The target is coenzyme PQQ synthesis protein D (PqqD) from Pleurocapsales.

Target sequence: MLQQVLVSYQVSSEQLHSEVGSEAVILDLKSGVYFGLNETGNQIWQWLQEPKTESEIIDLVLAEYDVTPEQGAIDVKNLLQEMLEAGIIEIAK

Starting nanobody, numbered sequentially along the chain: EVQLVESGGGVVQPGGSLRLSCVASRIVIRFIDMAWYRQTPGNQRDWLATISSGGSAKYADSVKGRFTVSRDNAKNTVYLQMNSLRPEDTALYYCRDELIGYWGQGTLVTVSS

Here is the predicted structure of the unmutated complex.
């Protein structure tokens, strides 16, 4: 609970972003590896140009997409963890 | 450079089974839809199956019920389980990333009577 309130996310440094329709491809310059993002993932990646907490991302998703608050929170939590594990976002200071 | 490498092709009798693998390098497929196609000489590549990033699958009518697509994101790999194989399934099988559009080099499946 307390740790989650303190955690903000942001996009990782040294990446190139290219849109393919509403989706995106990220090239991580450190590893030379490509990451694909679907439409929602691309939108969240773009919002994370500035540090944001999980709660702030959930609020943005609920405002932009037609999902229930419960499902939106689950989807965002899972997606942020997947993006963090892939290294395309990081925990901000 | 991105590479998709198919394997698991071979010669099998009608009614037999094969499992194809597609290992991706230099592209993380976790968030990408992946697909399988096949091609016989003189013809276009025919779509067979798509597996979404979330694990949902769709199939062409010609393979529905016989083929199963799956993925293992930890291994950056997609699979095609082919059962009840028929001589008309003889083809070069390709995987494809459905975002950027890279193709593998293909793996040959021969179903001989």
């Amino acid at each position: 609970m307390l740790q989650q309130v303190l955690v903000s996310y942001q996009v990782s440094s040294e990446q190139l972003h290219s849109e393919v329709g509403s989706e995106a491809v990220i090239l991580d310059l450190k590893s030379g590896v490509y990451f694909g993002l679907n439409e929602t993932g691309n939108q969240i990646w773009q919002w994370l140009q500035e540090p944001k907490t999980e709660s702030e991302i959930i609020d943005l998703v609920l405002a932009e997409y037609d999902v229930t608050p419960e499902q939106g929170a689950i989807d965002v939590k899972n997606l942020l963890q997947e993006m963090l594990e892939a290294g395309i976002i990081e925990i901000a200071k | 450079e991105v590479q998709l490498v198919e394997s698991g092709g071979g010669v099998v009798q009608p009614g037999g089974s094969l499992r194809l693998s597609c290992v991706a390098s230099r592209i993380v497929i976790r968030f990408i839809d992946m697909a399988w196609y096949r091609q016989t000489p003189g013809n276009q590549r025919d779509w067979l199956a798509t597996i979404s990033s979330g694990g949902s699958a769709k199939y062409a009518d010609s393979v529905k019920g016989r083929f199963t697509v799956s993925r293992d994101n930890a291994k950056n790999t997609v699979y095609l389980q082919m059962n009840s194989l028929r001589p008309e399934d003889t083809a070069l099988y390709y995987c494809r990333d459905e975002l950027i559009g890279y193709w593998g080099q293909g793996t040959l499946v021969t179903v001989s009577s």

All structures and binding outcomes described here are computational predictions, not experimental measurements.

The first round introduces V28L in CDR1 of the nanobody, and predicted affinity is lower. V28 forms a backbone hydrogen bond with target Y34 and rests against F35 on the same strand. With leucine, the binder cannot be placed reliably, perhaps because β-branched valine better supports an extended backbone. The starting design remains the parent sequence, the best so far.

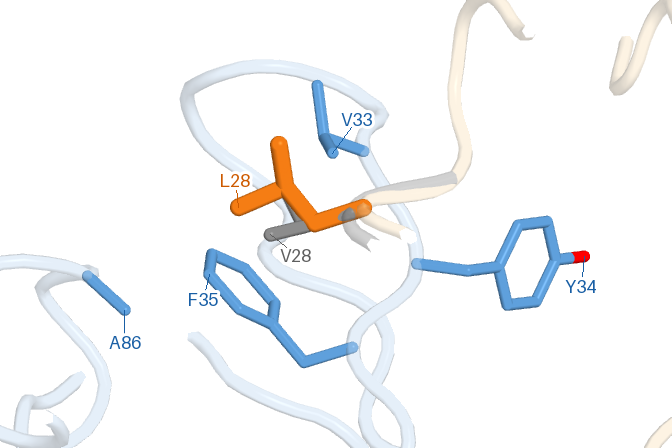
V28L beside target V33, Y34, F35 and A86, with the old side chain gray, the new one orange and target residues blue. Dashes in these pictures mark polar contacts in a single prediction; the description keeps to bonds found in a majority of the models.

Round 2 combines L99P and I100M in CDR3, and the modelled interface deteriorates. The original pair covers a hydrophobic patch of target V20, V25 and Y34, whereas the variant has no well-defined binding mode. Proline may distort the loop, but the two effects cannot be separated.

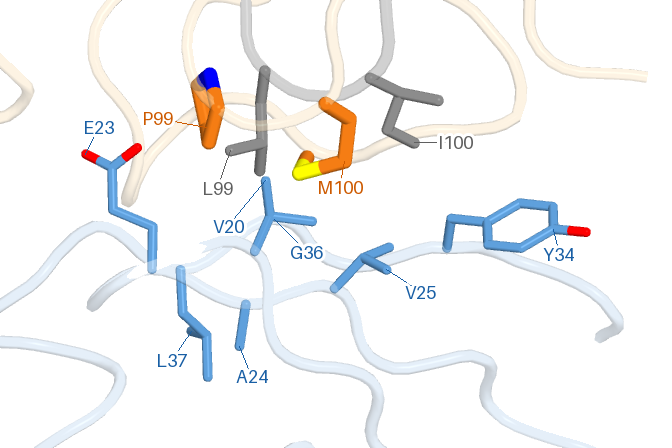
L99P and I100M near target V20, V25 and Y34.

In round 3, V28P with S53Y in CDR2 is predicted to destabilize the complex severely. S53 only grazes target N38, while V28 pairs with the backbone of target Y34. No dependable structure emerges, plausibly because proline lacks the amide hydrogen used in strand pairing, although the bulky tyrosine may contribute.

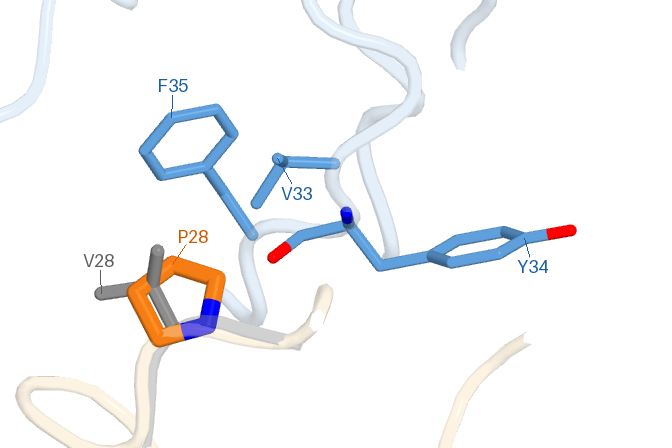
V28P superimposed on the earlier design's pose, with target V33, Y34 and F35.

R26V and L99W follow in round 4, giving much lower predicted affinity. R26 in CDR1 hydrogen-bonds to the target backbone at S31 and Y34, and L99 lies on target V20 and V25. The variant's placement is uncertain, but valine has no side-chain donor and tryptophan may be too large for this patch.

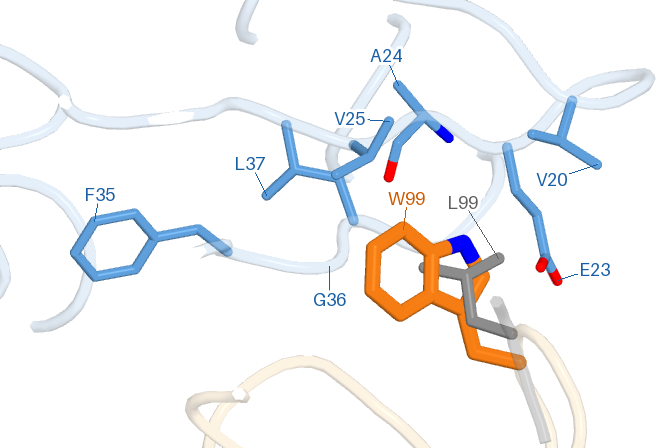
L99W among target V20, E23, V25 and G36.

Round 5 tests S53D alone, and the modelled interface improves. Where serine scarcely reached target N38, aspartate lies against it and forms a hydrogen bond, while binder F31 gains contact with target G36. A carboxylate is a good acceptor for an amide, which probably explains the gain. S53D enters the parent sequence.

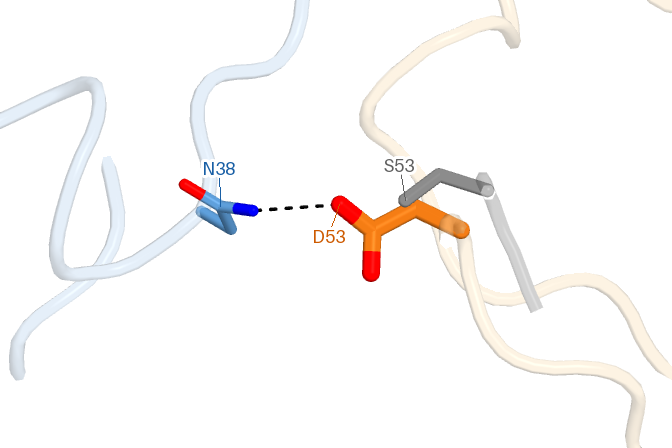
S53D next to target N38.

The mutation in round 6, L99V, is predicted to impair binding. Leucine spans target V20, E23, V25 and G36, but the shorter valine meets only E23 and A24, and binder I100 leaves target Y34. CDR1 gains backbone hydrogen bonds to target G36 and N38, which apparently do not offset the lost hydrophobic cover.

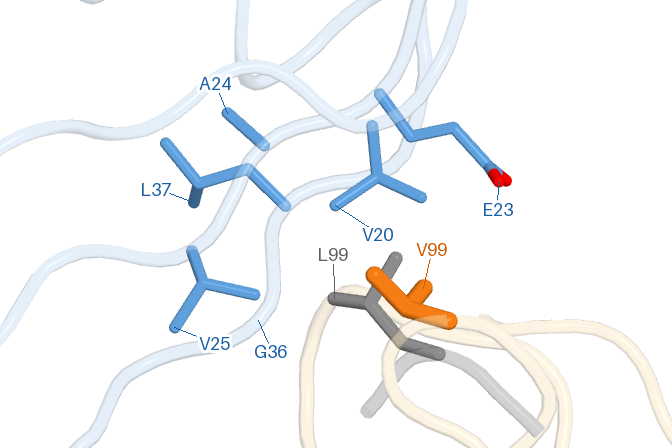
L99V with target V20, E23, A24 and V25.

When round 7 pairs L99V with R30K, the modelled interface deteriorates sharply. In the parent sequence, R30 of CDR1 forms a salt bridge with E82 on a target helix; the variant cannot be positioned with confidence. Since the loss exceeds that from L99V alone, lysine seems a poor substitute here despite its matching charge.

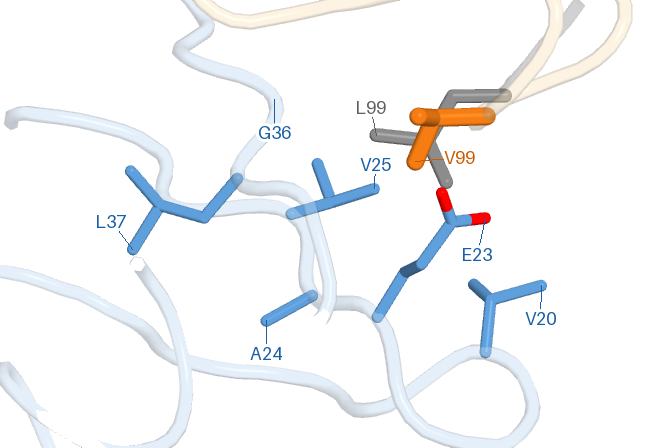
L99V facing target V20, E23, V25 and G36.

Round 8 makes I27Y and R30Y in CDR1, and predicted affinity is far lower. I27 ordinarily leans on target Y34, and R30 pairs with target E82. Lost charge or crowding by the rings could be responsible, but there is no reliable geometry to distinguish them.

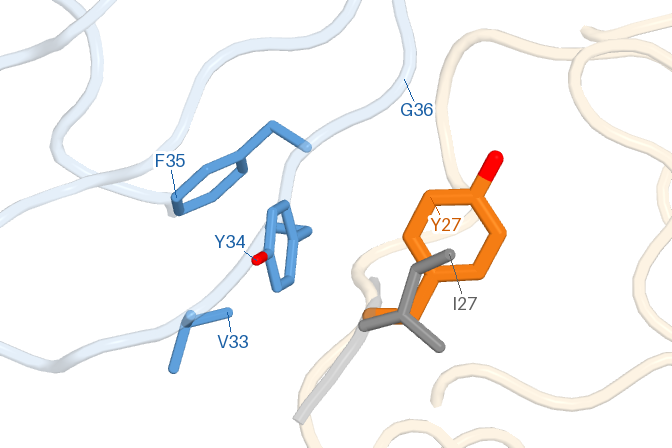
I27Y alongside target V33 to G36.

Together, I27L and D53P in round 9 are predicted to destabilize the complex. Leucine preserves the contact with target Y34, but proline gives up the hydrogen bond to target N38 and hardly touches it. That loss is a likely cause, although contacts elsewhere also shift as in round 6.

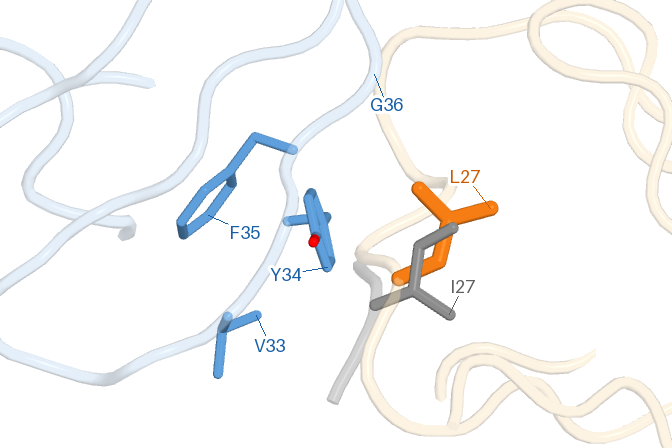
I27L beside target Y34 and F35.

Round 10 combines E98D with L99V, and predicted affinity is higher. E98 had no persistent contact, while D98 brushes target V20 and E23. V99 retains target E23 and V25. In CDR1, V28 and F31 gain backbone hydrogen bonds to target G36 and N38, respectively, and F31 reaches target F35. Comparison with round 6 shows that E98D makes the difference alongside valine, perhaps by altering how the loop sits. Both mutations are carried forward.

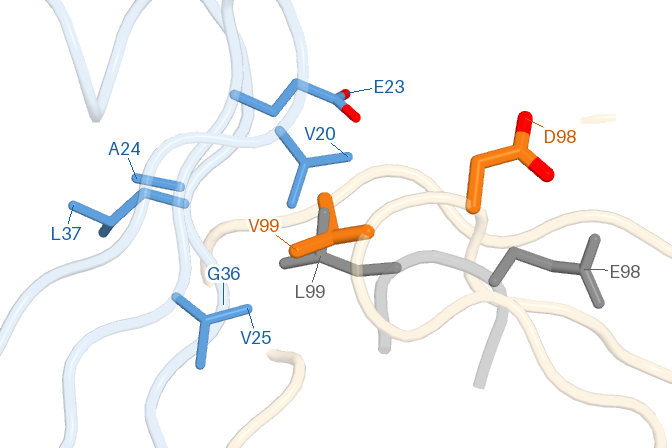
E98D and L99V near target V20, E23 and V25.

With R30Y and I32F in round 11, the modelled interface deteriorates greatly. R30 now only skims target E82, but neighbouring I32 fits against target G36 and L37. The variant has no convincing placement, possibly because an aromatic ring cannot fit so close to the strand.

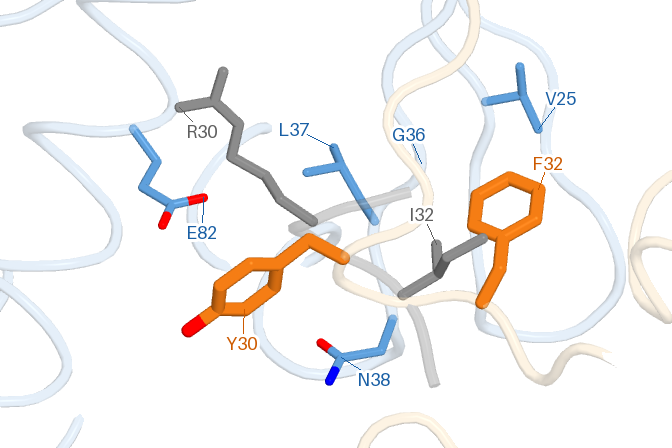
R30Y and I32F with target G36, L37 and E82.

Round 12 introduces F31L and I32G, which are predicted to impair binding severely. The F31 ring occupies a largely hydrophobic pocket between strand and helix, formed by target F35, L37, L79, E82, M83, A86 and I88. Leucine would probably underfill it, while glycine removes the side chain covering target G36 and L37. No clear binding mode remains.

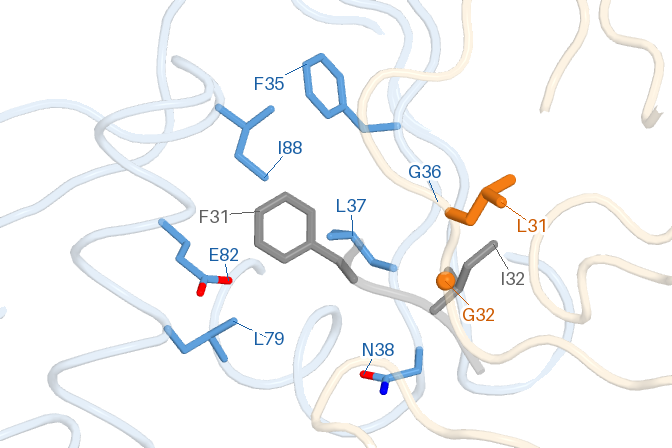
F31L and I32G overlaid on the earlier design's pose, with target F35, L37, L79 and I88.

Predicted affinity is also much lower for I27W and I32A in round 13. These isoleucines contact the target strand at Y34 and at G36 and L37, respectively. Enlarging one and trimming the other may spoil that fit, though the resulting structure is too uncertain to tell.

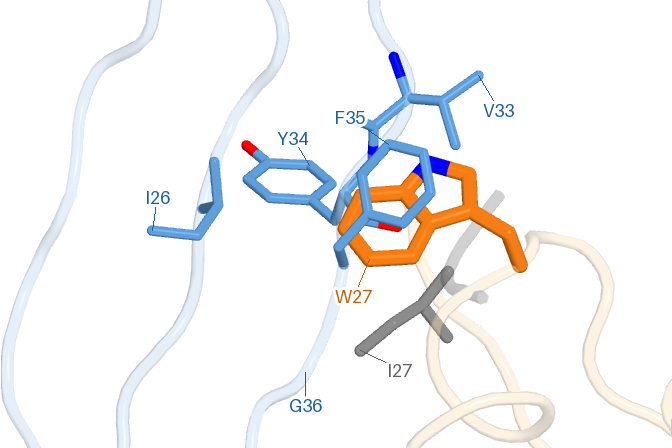
I27W placed on the earlier design's pose, near target I26, Y34 and F35.

In round 14, I27M and R30Q are predicted to destabilize the complex. Methionine still meets target Y34, and glutamine, like arginine, only grazes target E82. The cost may be indirect, since binder F31 loses contact with target F35 and binder D33 loses its hydrogen bond to target N38.

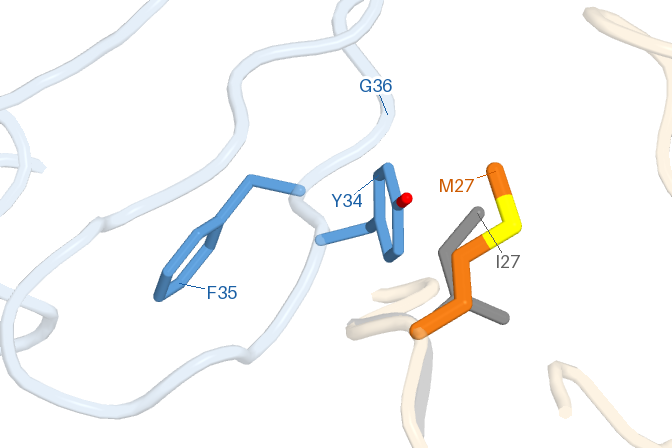
I27M with target Y34, F35 and G36.

Round 15 brings F31S and V99Q, and the modelled interface deteriorates markedly. F31 filled the pocket and V99 lay against target E23 and V25; their replacements yield no trustworthy arrangement. Polar side chains presumably suit these mostly nonpolar sites poorly.

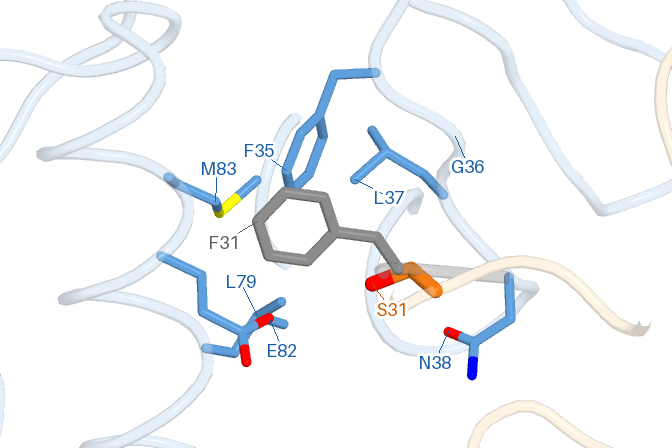
F31S amid target F35, L37, L79 and M83.

V28Y and V99R, in round 16, are predicted to destabilize the complex strongly. Compact valines, one on target F35 and the other on target E23 and V25, give way to much larger residues, and the binder's position becomes uncertain. Crowding may outweigh any attraction between arginine and E23.

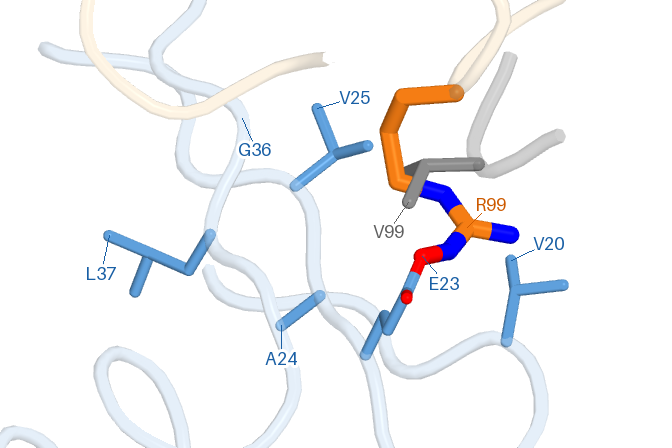
V99R near target V20, E23 and V25.

Round 17 joins K58D in CDR2 with the reversion D98E, and predicted affinity is far lower. Position 58 makes no lasting contact in either form, and position 98 stays marginal. However, binder F31, D33 and V99 lose their respective contacts with target F35, N38 and V25. This fits an indirect role for D98, without excluding an effect of K58D.

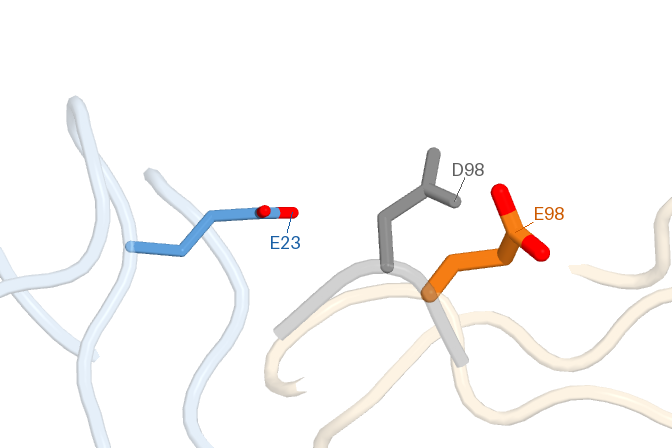
D98E beside target E23.

In round 18, R30Q with D53N is predicted to improve binding. Q30 remains at the fringe of target E82, and N53 keeps the hydrogen bond to target N38. The contacts do not explain the gain, particularly as binder V99 loses target V25 and D98 approaches the like-charged target E23. Both mutations join the parent sequence.

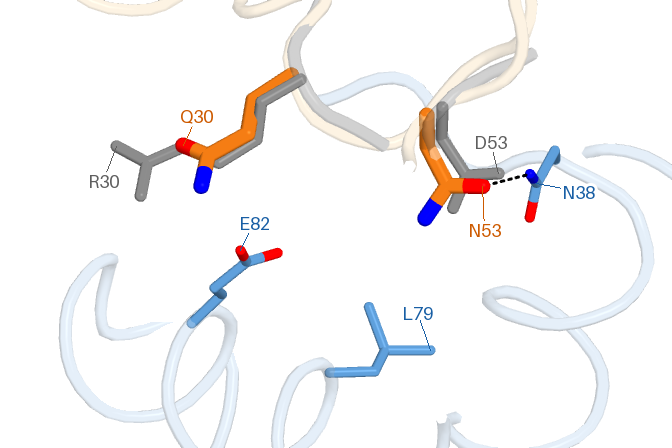
R30Q and D53N with target N38, L79 and E82.

Round 19 tests V99N, and the modelled interface deteriorates substantially. Valine rested against target E23 and A24, whereas asparagine hydrogen-bonds to E23 and to the target backbone at A24 and L37. These bonds may fail to repay the cost of stripping water from the amide, and the mutation is not retained.

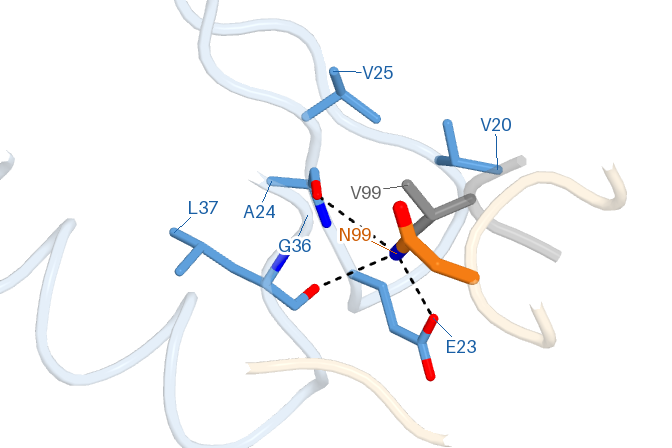
V99N among target E23, A24 and L37.

The best design is therefore that of round 18, carrying R30Q, S53N, E98D and L99V relative to the start. Its predicted affinity is much higher than that of the starting nanobody, and its interface is modelled with confidence.

Final sequence: EVQLVESGGGVVQPGGSLRLSCVASRIVIQFIDMAWYRQTPGNQRDWLATISNGGSAKYADSVKGRFTVSRDNAKNTVYLQMNSLRPEDTALYYCRDDVIGYWGQGTLVTVSS

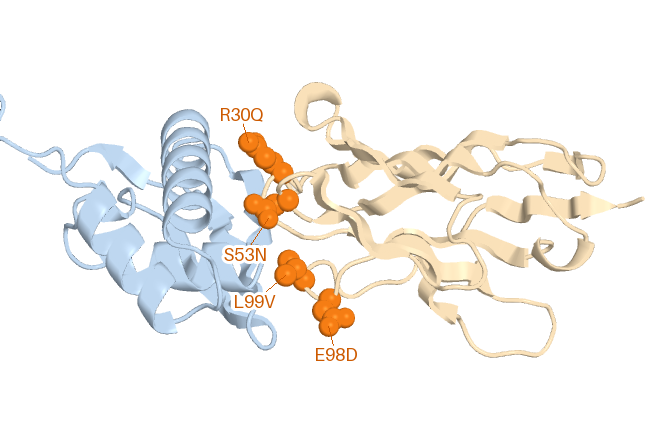
The final complex, with the target pale blue, the binder pale orange and side chains that differ from the start as orange spheres.

Overall, the predictions favor a binder whose CDR1 runs along the target from Y34 to N38, bonded through the backbones of R26, V28 and F31. They favor phenylalanine at binder position 31 to fill the pocket, valine at 28 and isoleucines at 27 and 32, although of these only 28 was varied alone. Target N38 is best met by hydrogen-bonding partners, namely binder D33 and asparagine or aspartate at 53. Position 30 need not be charged, since glutamine serves alongside N53.

In CDR3, the predictions favor a modest aliphatic side chain at 99, with valine preferred to leucine only when accompanied by D98. They argue against polar residues at 99, even when these add hydrogen bonds. On the less direct evidence of paired mutations, they also disfavor prolines at the interface, new aromatic bulk along CDR1 or at 99, and smaller side chains at 31 and 32.